The target is the VWFA domain of the human protein mono-ADP-ribosyltransferase PARP4: EVIICLDCSSSMEGVTFLQAKQIALHALSLVGEKQKVNIIQFGTGYKELFSYPKHITSNTMAAEFIMSATPTMGNTDFWKTLRYLSLLYPARGSRNILLVSDGHLQDESLTLQLVKRSRPHTRLFACGIGSTANRHVLRILSQCGAGVFEYFNAKSKHSWRKQIEDQMTRL

The starting design is a 69-residue minibinder: SLAKKVAKRIIKKYQNSDPDFFKAILKVLAYYLNKIEKADEKKAKELAEEADELFEFMYEFFKELKANQ

Backbone model:
């Protein structure tokens, strides 16, 4: 199953959030028909598209959920989303988290602990965006989560489709 | 006002699109209009341009999505 976690905190305002949406929408378009998917918007709290990951035959509802997102969800408490997901377990397989964020996370130590505790059943991949992105934190999180970190440079948007394809191939 | 001009332009451009897509447009438009109303002239113009870029991307993405299904 694939869980796309979109950072909707206030630090994402502006061009950063436009870029985050672009990445999330392209990633959604590459989720295979055989994979269950869910989407979570997070900030101080979180909002999920479905109450559980689902096989979908059309990306319209999921795309609308991403498209309607605004960076108005306050602080960046990603650990709350991870804690919630840790109370769930995959019905029939592993969980792959795709984090789209500028990396300015609250409680980095707790976030790391939760990532480590969720292995081996959960992997974490990170897509970093924004000129002020905390690439170090995102890289460490993805490494601890047995995933890969990719930074998306605004100056090379023409390569983003390939970068997203590479990330989605690893899931 | 600039907010009214932006709202009229965006609604006219997208009102006949897919209803669910248009709902997403309206939610994001409300966010931008609120920010535009509170901003000075320079920032308001920047926000309006940002909104136009975003809506055009979303529209083209949604068309591509439909074409591939």

The site is formed mainly by two target helices, one bearing L18, K21, Q22, L25 and H26 and the other T60, E64, M67 and S68, flanked by loops at E13–G14 and T70–T72. The binder meets this surface with its second and third helices. All structures and binding effects here are computed rather than measured, with a model scoring each interface. Each variant is built on and compared with the current lead, initially the starting design.

The first variant is P19Q+L65K. In the binder, P19 of helix 2 has no steady target partner, while L65 of helix 3 rests against target N59. Predicted affinity falls sharply, and the binder can no longer be placed with confidence. Lysine may be a poor substitute for leucine's nonpolar contact, but its effect cannot be separated from that of removing the proline.

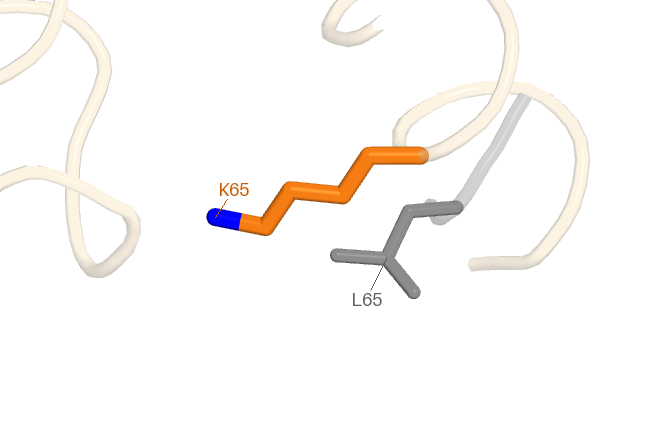
L65K, with the old binder laid onto the new pose, the old side chain gray and the new one orange; target residues, blue elsewhere, are too distant to be drawn. These views use one predicted model apiece and draw its polar contacts as dashes; the description keeps to bonds found in a majority of the models.

M58W replaces a helix 3 methionine that lies against target M67. The modelled interaction gets much weaker, leaving no reliable binding geometry. A rigid indole is probably too bulky for a space that accommodates a slender, flexible methionine.

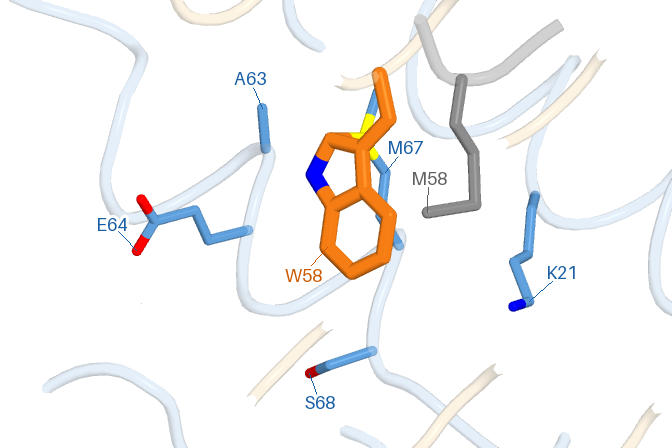
M58W among target K21, A63, E64, M67 and S68.

Earlier in helix 3, E50N exchanges the glutamate resting on target G14 for a shorter, neutral amide. The predicted effect is strongly negative, and the model finds no convincing placement. Asparagine may lack the reach and nonpolar surface to cover this part of the target loop.

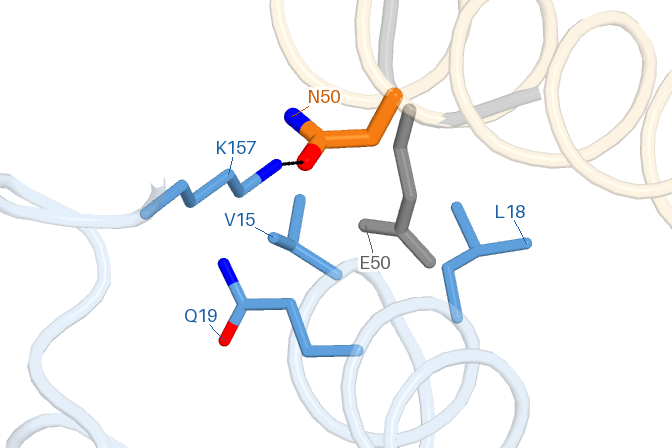
E50N near target V15, L18, Q19 and K157, with the old binder laid onto the new pose.

F57Y adds a hydroxyl to the helix 3 ring that sits against target Q22 and L25. This variant is far inferior by the score, and its position on the target is uncertain. One possibility is that the hydroxyl would be buried without room or a hydrogen-bond partner.

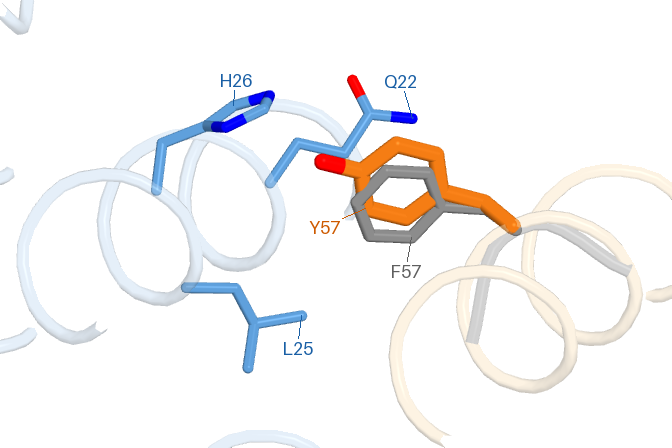
F57Y beside target Q22, L25 and H26.

E53I+L54T alters neighbouring helix 3 residues that both contact target L18. Predicted affinity falls. Binder T54 still meets that leucine and F57 now reaches it, but I53 only grazes it. Further away, binder A24 loses its packing with target M67, and F62 with target T60 and M67. Both new residues are β-branched, which may strain the helix or change how it sits, although neither is tested alone.

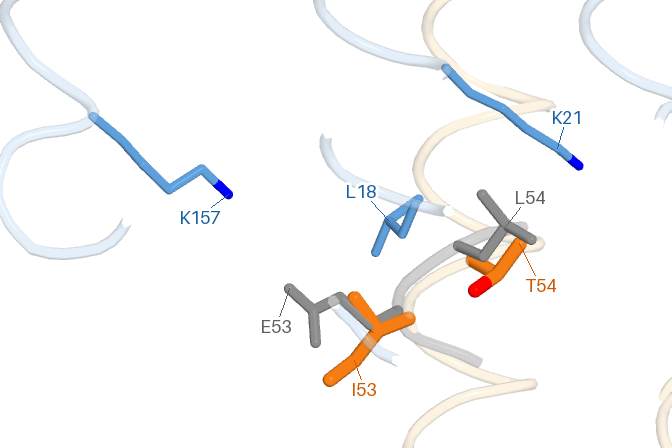
E53I+L54T with target L18, K21 and K157.

E50L+L54E trades the places of a glutamate and a leucine, which lie against target G14 and L18 respectively. The modelled interaction gets much stronger, and this variant becomes the current lead. Binder L50 covers target V15 as well as G14, while E54 keeps the contact with target L18 and forms a salt bridge to K21. The gain comes despite looser packing of binder A24 and F62 around target M67. Each side chain appears better matched to its surroundings, leucine to a nonpolar patch and glutamate to a positive charge, but the credit belongs to the pair.

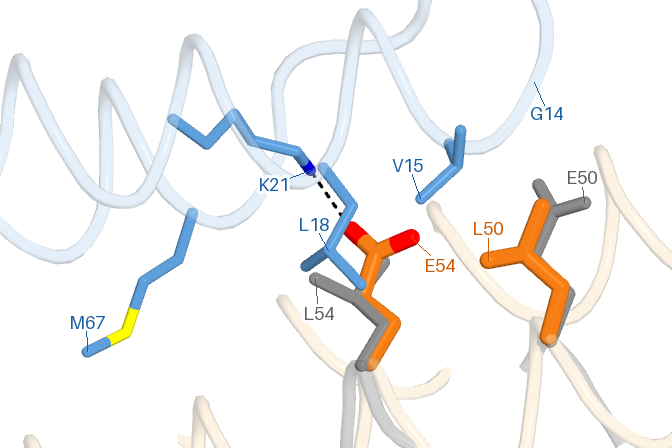
E50L+L54E with target G14, V15, L18, K21 and M67.

In F55I+F62W, both on helix 3, the first phenylalanine has no consistent target contact and the second only brushes target T60, E64 and M67. Predicted affinity is essentially unchanged, so the swaps are not kept. Binder W62 settles more closely against those residues, and L50 and E54 gain packing with target L18 and K21, while L65 loses contact with target T60. These changes may offset one another.

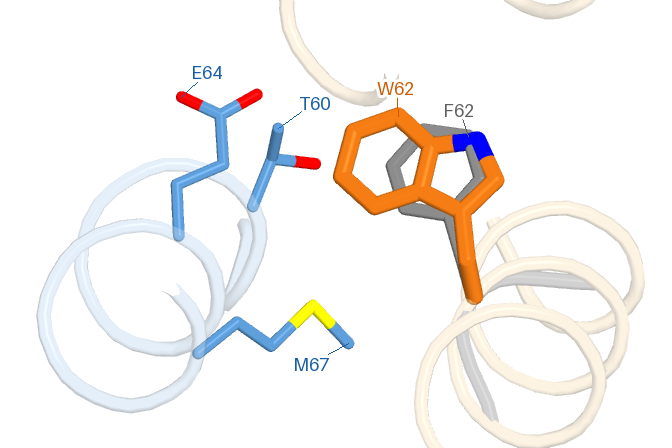
F62W facing target T60, E64 and M67.

On helix 2, Y31W+K35N replaces the tyrosine lying along target T70, P71 and T72 and the lysine paired with target E13. The predicted effect is negative. Binder W31 retains the loop contacts and reaches target E13, but N35 has no steady partner. Binder A24 and K27 also leave target S68, although helix 3 gains some packing. Either the lost salt bridge or displacement of helix 2 by the larger ring could be responsible.

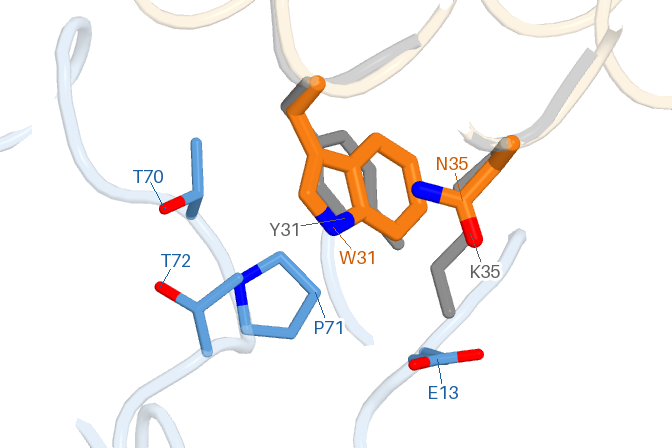
Y31W+K35N with target E13, T70, P71 and T72.

F57N puts a small amide in place of the ring contacting target Q22 and L25. Predicted affinity falls steeply. Binder N57 merely skims target L18 and Q22, and a new salt bridge from the binder's own E64 to target R161 does not compensate. Together with F57Y, this suggests that the position needs a large, wholly nonpolar side chain.

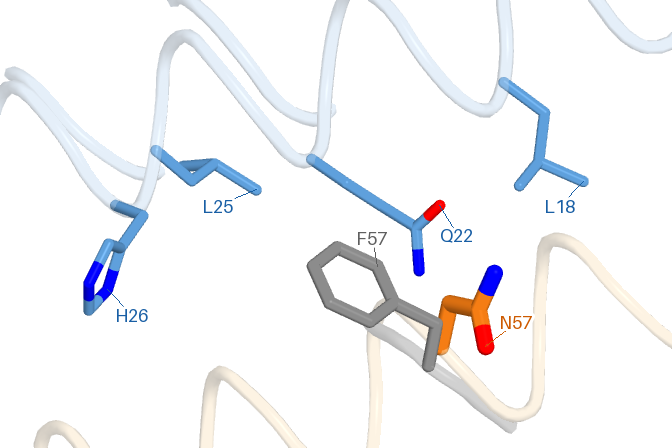
F57N with target L18, Q22, L25 and H26.

D20Q+F62Y neutralizes a helix 2 aspartate close to the similarly charged target E64, and modifies the ring in light contact with target T60, E64 and M67. The variant is level with the current lead by the score and is set aside. Binder Q20 grazes target E64, and Y62 grazes E64 and M67. Any relief of charge repulsion seems either small or cancelled by the tyrosine.

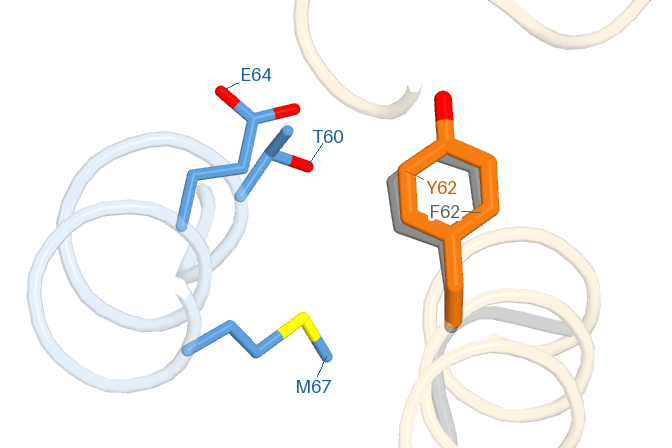
F62Y near target T60, E64 and M67.

L50W enlarges the binder residue covering target G14 and V15. The modelled interaction becomes far weaker. Tryptophan keeps the glycine contact but loses the valine, even as binder E54 and F62 gain packing elsewhere. Its broad, flat ring probably fits this patch less well than leucine does.

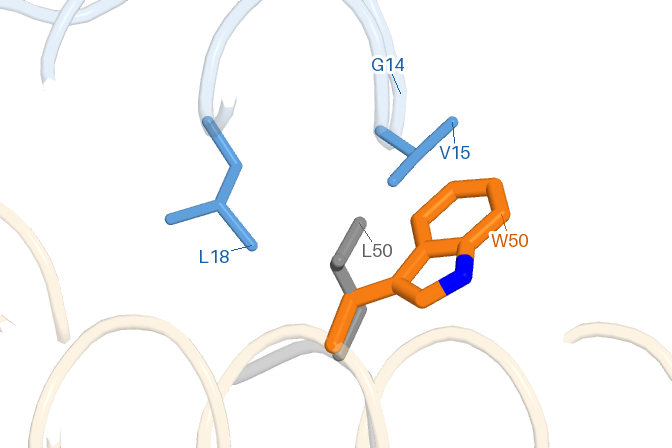
L50W against target G14, V15 and L18.

E53Y introduces an aromatic ring where the binder's glutamate leans on target L18. The predicted effect is neutral, and glutamate stays. Tyrosine preserves that contact and hydrogen-bonds to target Q22, while binder F62 and Q69 gain contacts further along. The added contacts do not explain the lack of improvement.

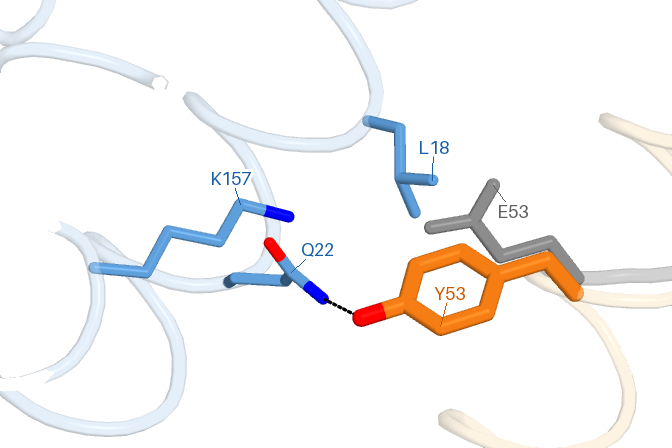
E53Y with target L18, Q22 and K157.

F21L trims a helix 2 residue of the binder that presses against target M67. Predicted affinity rises slightly, and the swap joins the current lead. Leucine itself hardly reaches the methionine, but binder F62 now sits firmly against target T60 and M67, and binder D18 is no longer close to the like charge of target E64. The smaller side chain may help indirectly, by letting its neighbours settle.

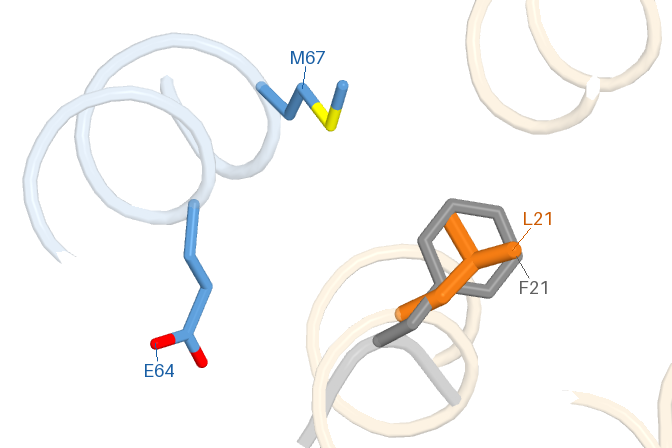
Binder F21L beside target E64 and M67.

At the adjacent position, D20I replaces the aspartate near target E64 with a nonpolar residue. The result is superior by the score and becomes the current lead. Binder I20 lies against target T60 and E64. Isoleucine probably both removes repulsion and covers the threonine methyl group and the glutamate's methylenes. The neutral result of D20Q+F62Y hints that this packing matters beyond the loss of charge.

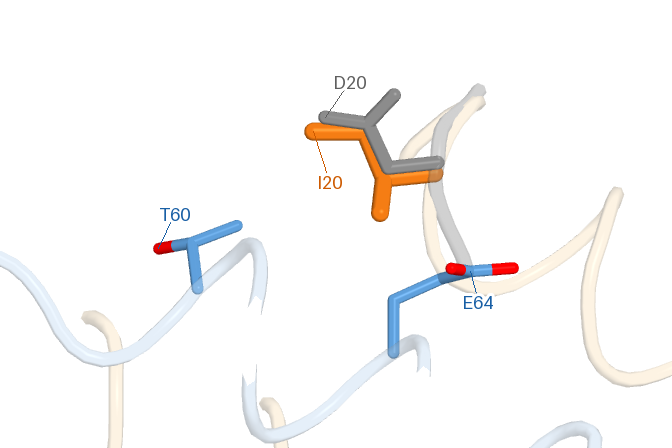
D20I with target T60 and E64.

On this background, L50W again replaces the leucine over target G14 and V15. Predicted affinity falls, though less severely than before. Binder W50 now retains both partners, and binder E53 gains a salt bridge to target K157. The contacts alone do not account for the loss, but its recurrence suggests that leucine has the more suitable shape.

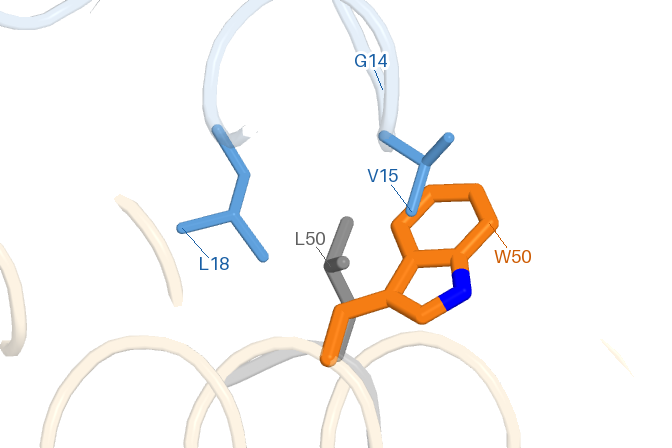
L50W alongside target G14, V15 and L18.

F57H substitutes a smaller, polar ring for the phenylalanine against target Q22 and L25. The modelled interaction gets weaker. Histidine holds on to the glutamine but loses the leucine, while binder K27 moves away from target K47 and pairs with target E64. As with the other swaps at this position, a poorer nonpolar fit beside target L25 is a plausible cause.

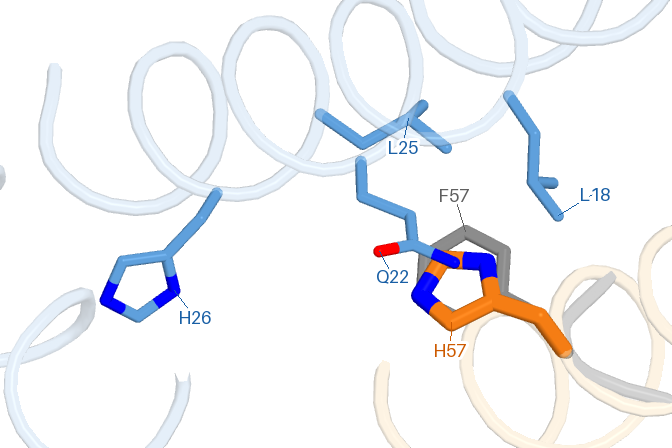
F57H among target L18, Q22, L25 and H26.

L50N+M58F changes both the leucine on target G14 and V15 and the methionine on target M67. The predicted effect is large and negative, with no dependable pose to inspect. Either swap could contribute, since asparagine at binder position 50 and an aromatic ring at 58 each fare badly in earlier variants.

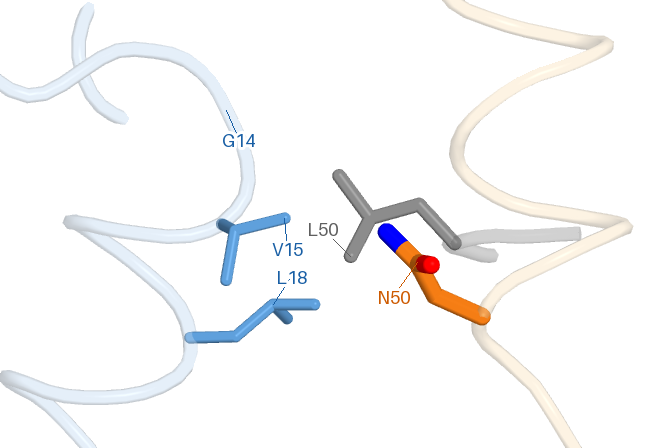
L50N near target G14, V15 and L18.

F61Y adds a hydroxyl to the helix 3 ring that spans target L25, H26 and M67. Predicted affinity holds steady, and phenylalanine is retained. Tyrosine stays against target L25 and M67 and hydrogen-bonds to the L25 backbone, but gives up H26. Having a partner may let the hydroxyl repay the cost of leaving water.

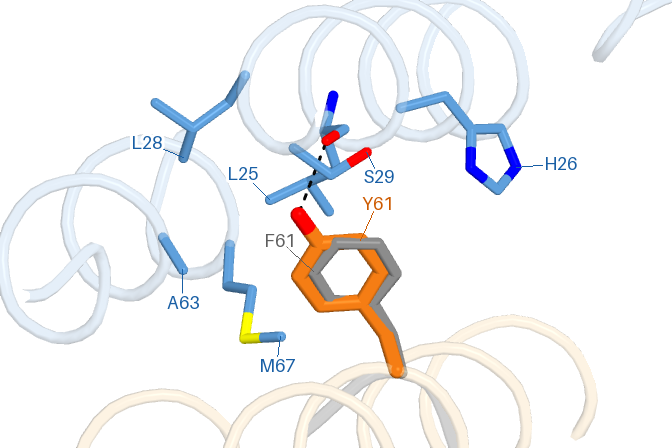
F61Y surrounded by target L25, H26, L28, S29, A63 and M67.

K35N, now on its own, removes the binder lysine that forms a salt bridge with target E13. The modelled interaction is about as strong as before, and the current lead stands. Binder N35 makes no lasting target contact, while L50 picks up target L18. The bridge thus appears dispensable, which points to tryptophan as the likelier problem in Y31W+K35N, although the backgrounds differ.

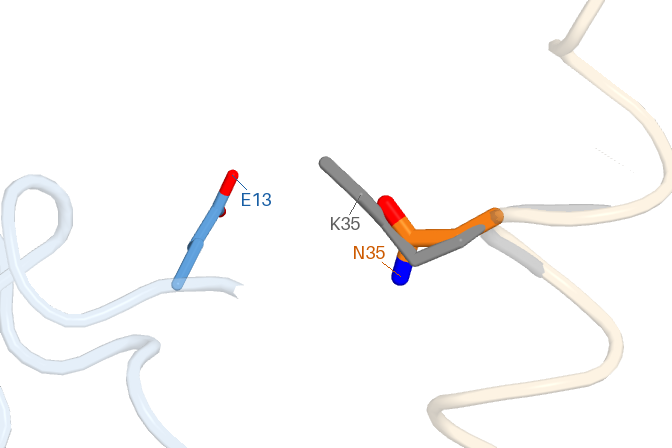
K35N beside target E13.

The best design overall carries D20I+F21L+E50L+L54E, with a confidently modelled interface and a predicted affinity far above that of the start: SLAKKVAKRIIKKYQNSDPILFKAILKVLAYYLNKIEKADEKKAKELAELADEEFEFMYEFFKELKANQ

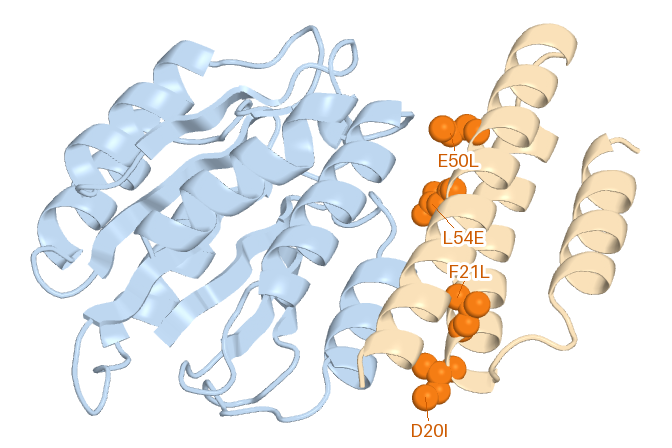
The final complex, with the target pale blue, the binder pale orange and the side chains that differ from the start as orange spheres.

Against this target, the predictions favor a binder whose helix 3 presents a closely fitted nonpolar face. Position 50 does best with leucine over target G14 and V15, accompanied by glutamate at 54, which lies along target L18 and pairs with K21. Position 57 prefers phenylalanine against target Q22 and L25, and 58 a flexible methionine against target M67. On helix 2, the preferred residues are isoleucine at 20 facing target T60 and E64, leucine by a small margin at 21, and probably tyrosine at 31 along the target's T70–T72 loop.

The predictions disfavor asparagine or tryptophan at binder position 50, polar groups at 57, a bulky ring at 58, and aspartate at 20 beside target E64. The combinations E53I+L54T and P19Q+L65K are also best avoided, though the responsible swaps remain unresolved. There is more latitude at binder positions 35, 61 and 62, and for tyrosine at 53, where gaining a hydrogen bond or losing a salt bridge makes little computed difference. Overall, the modelled interface rewards side chains of suitable size and polarity more consistently than it rewards additional contacts.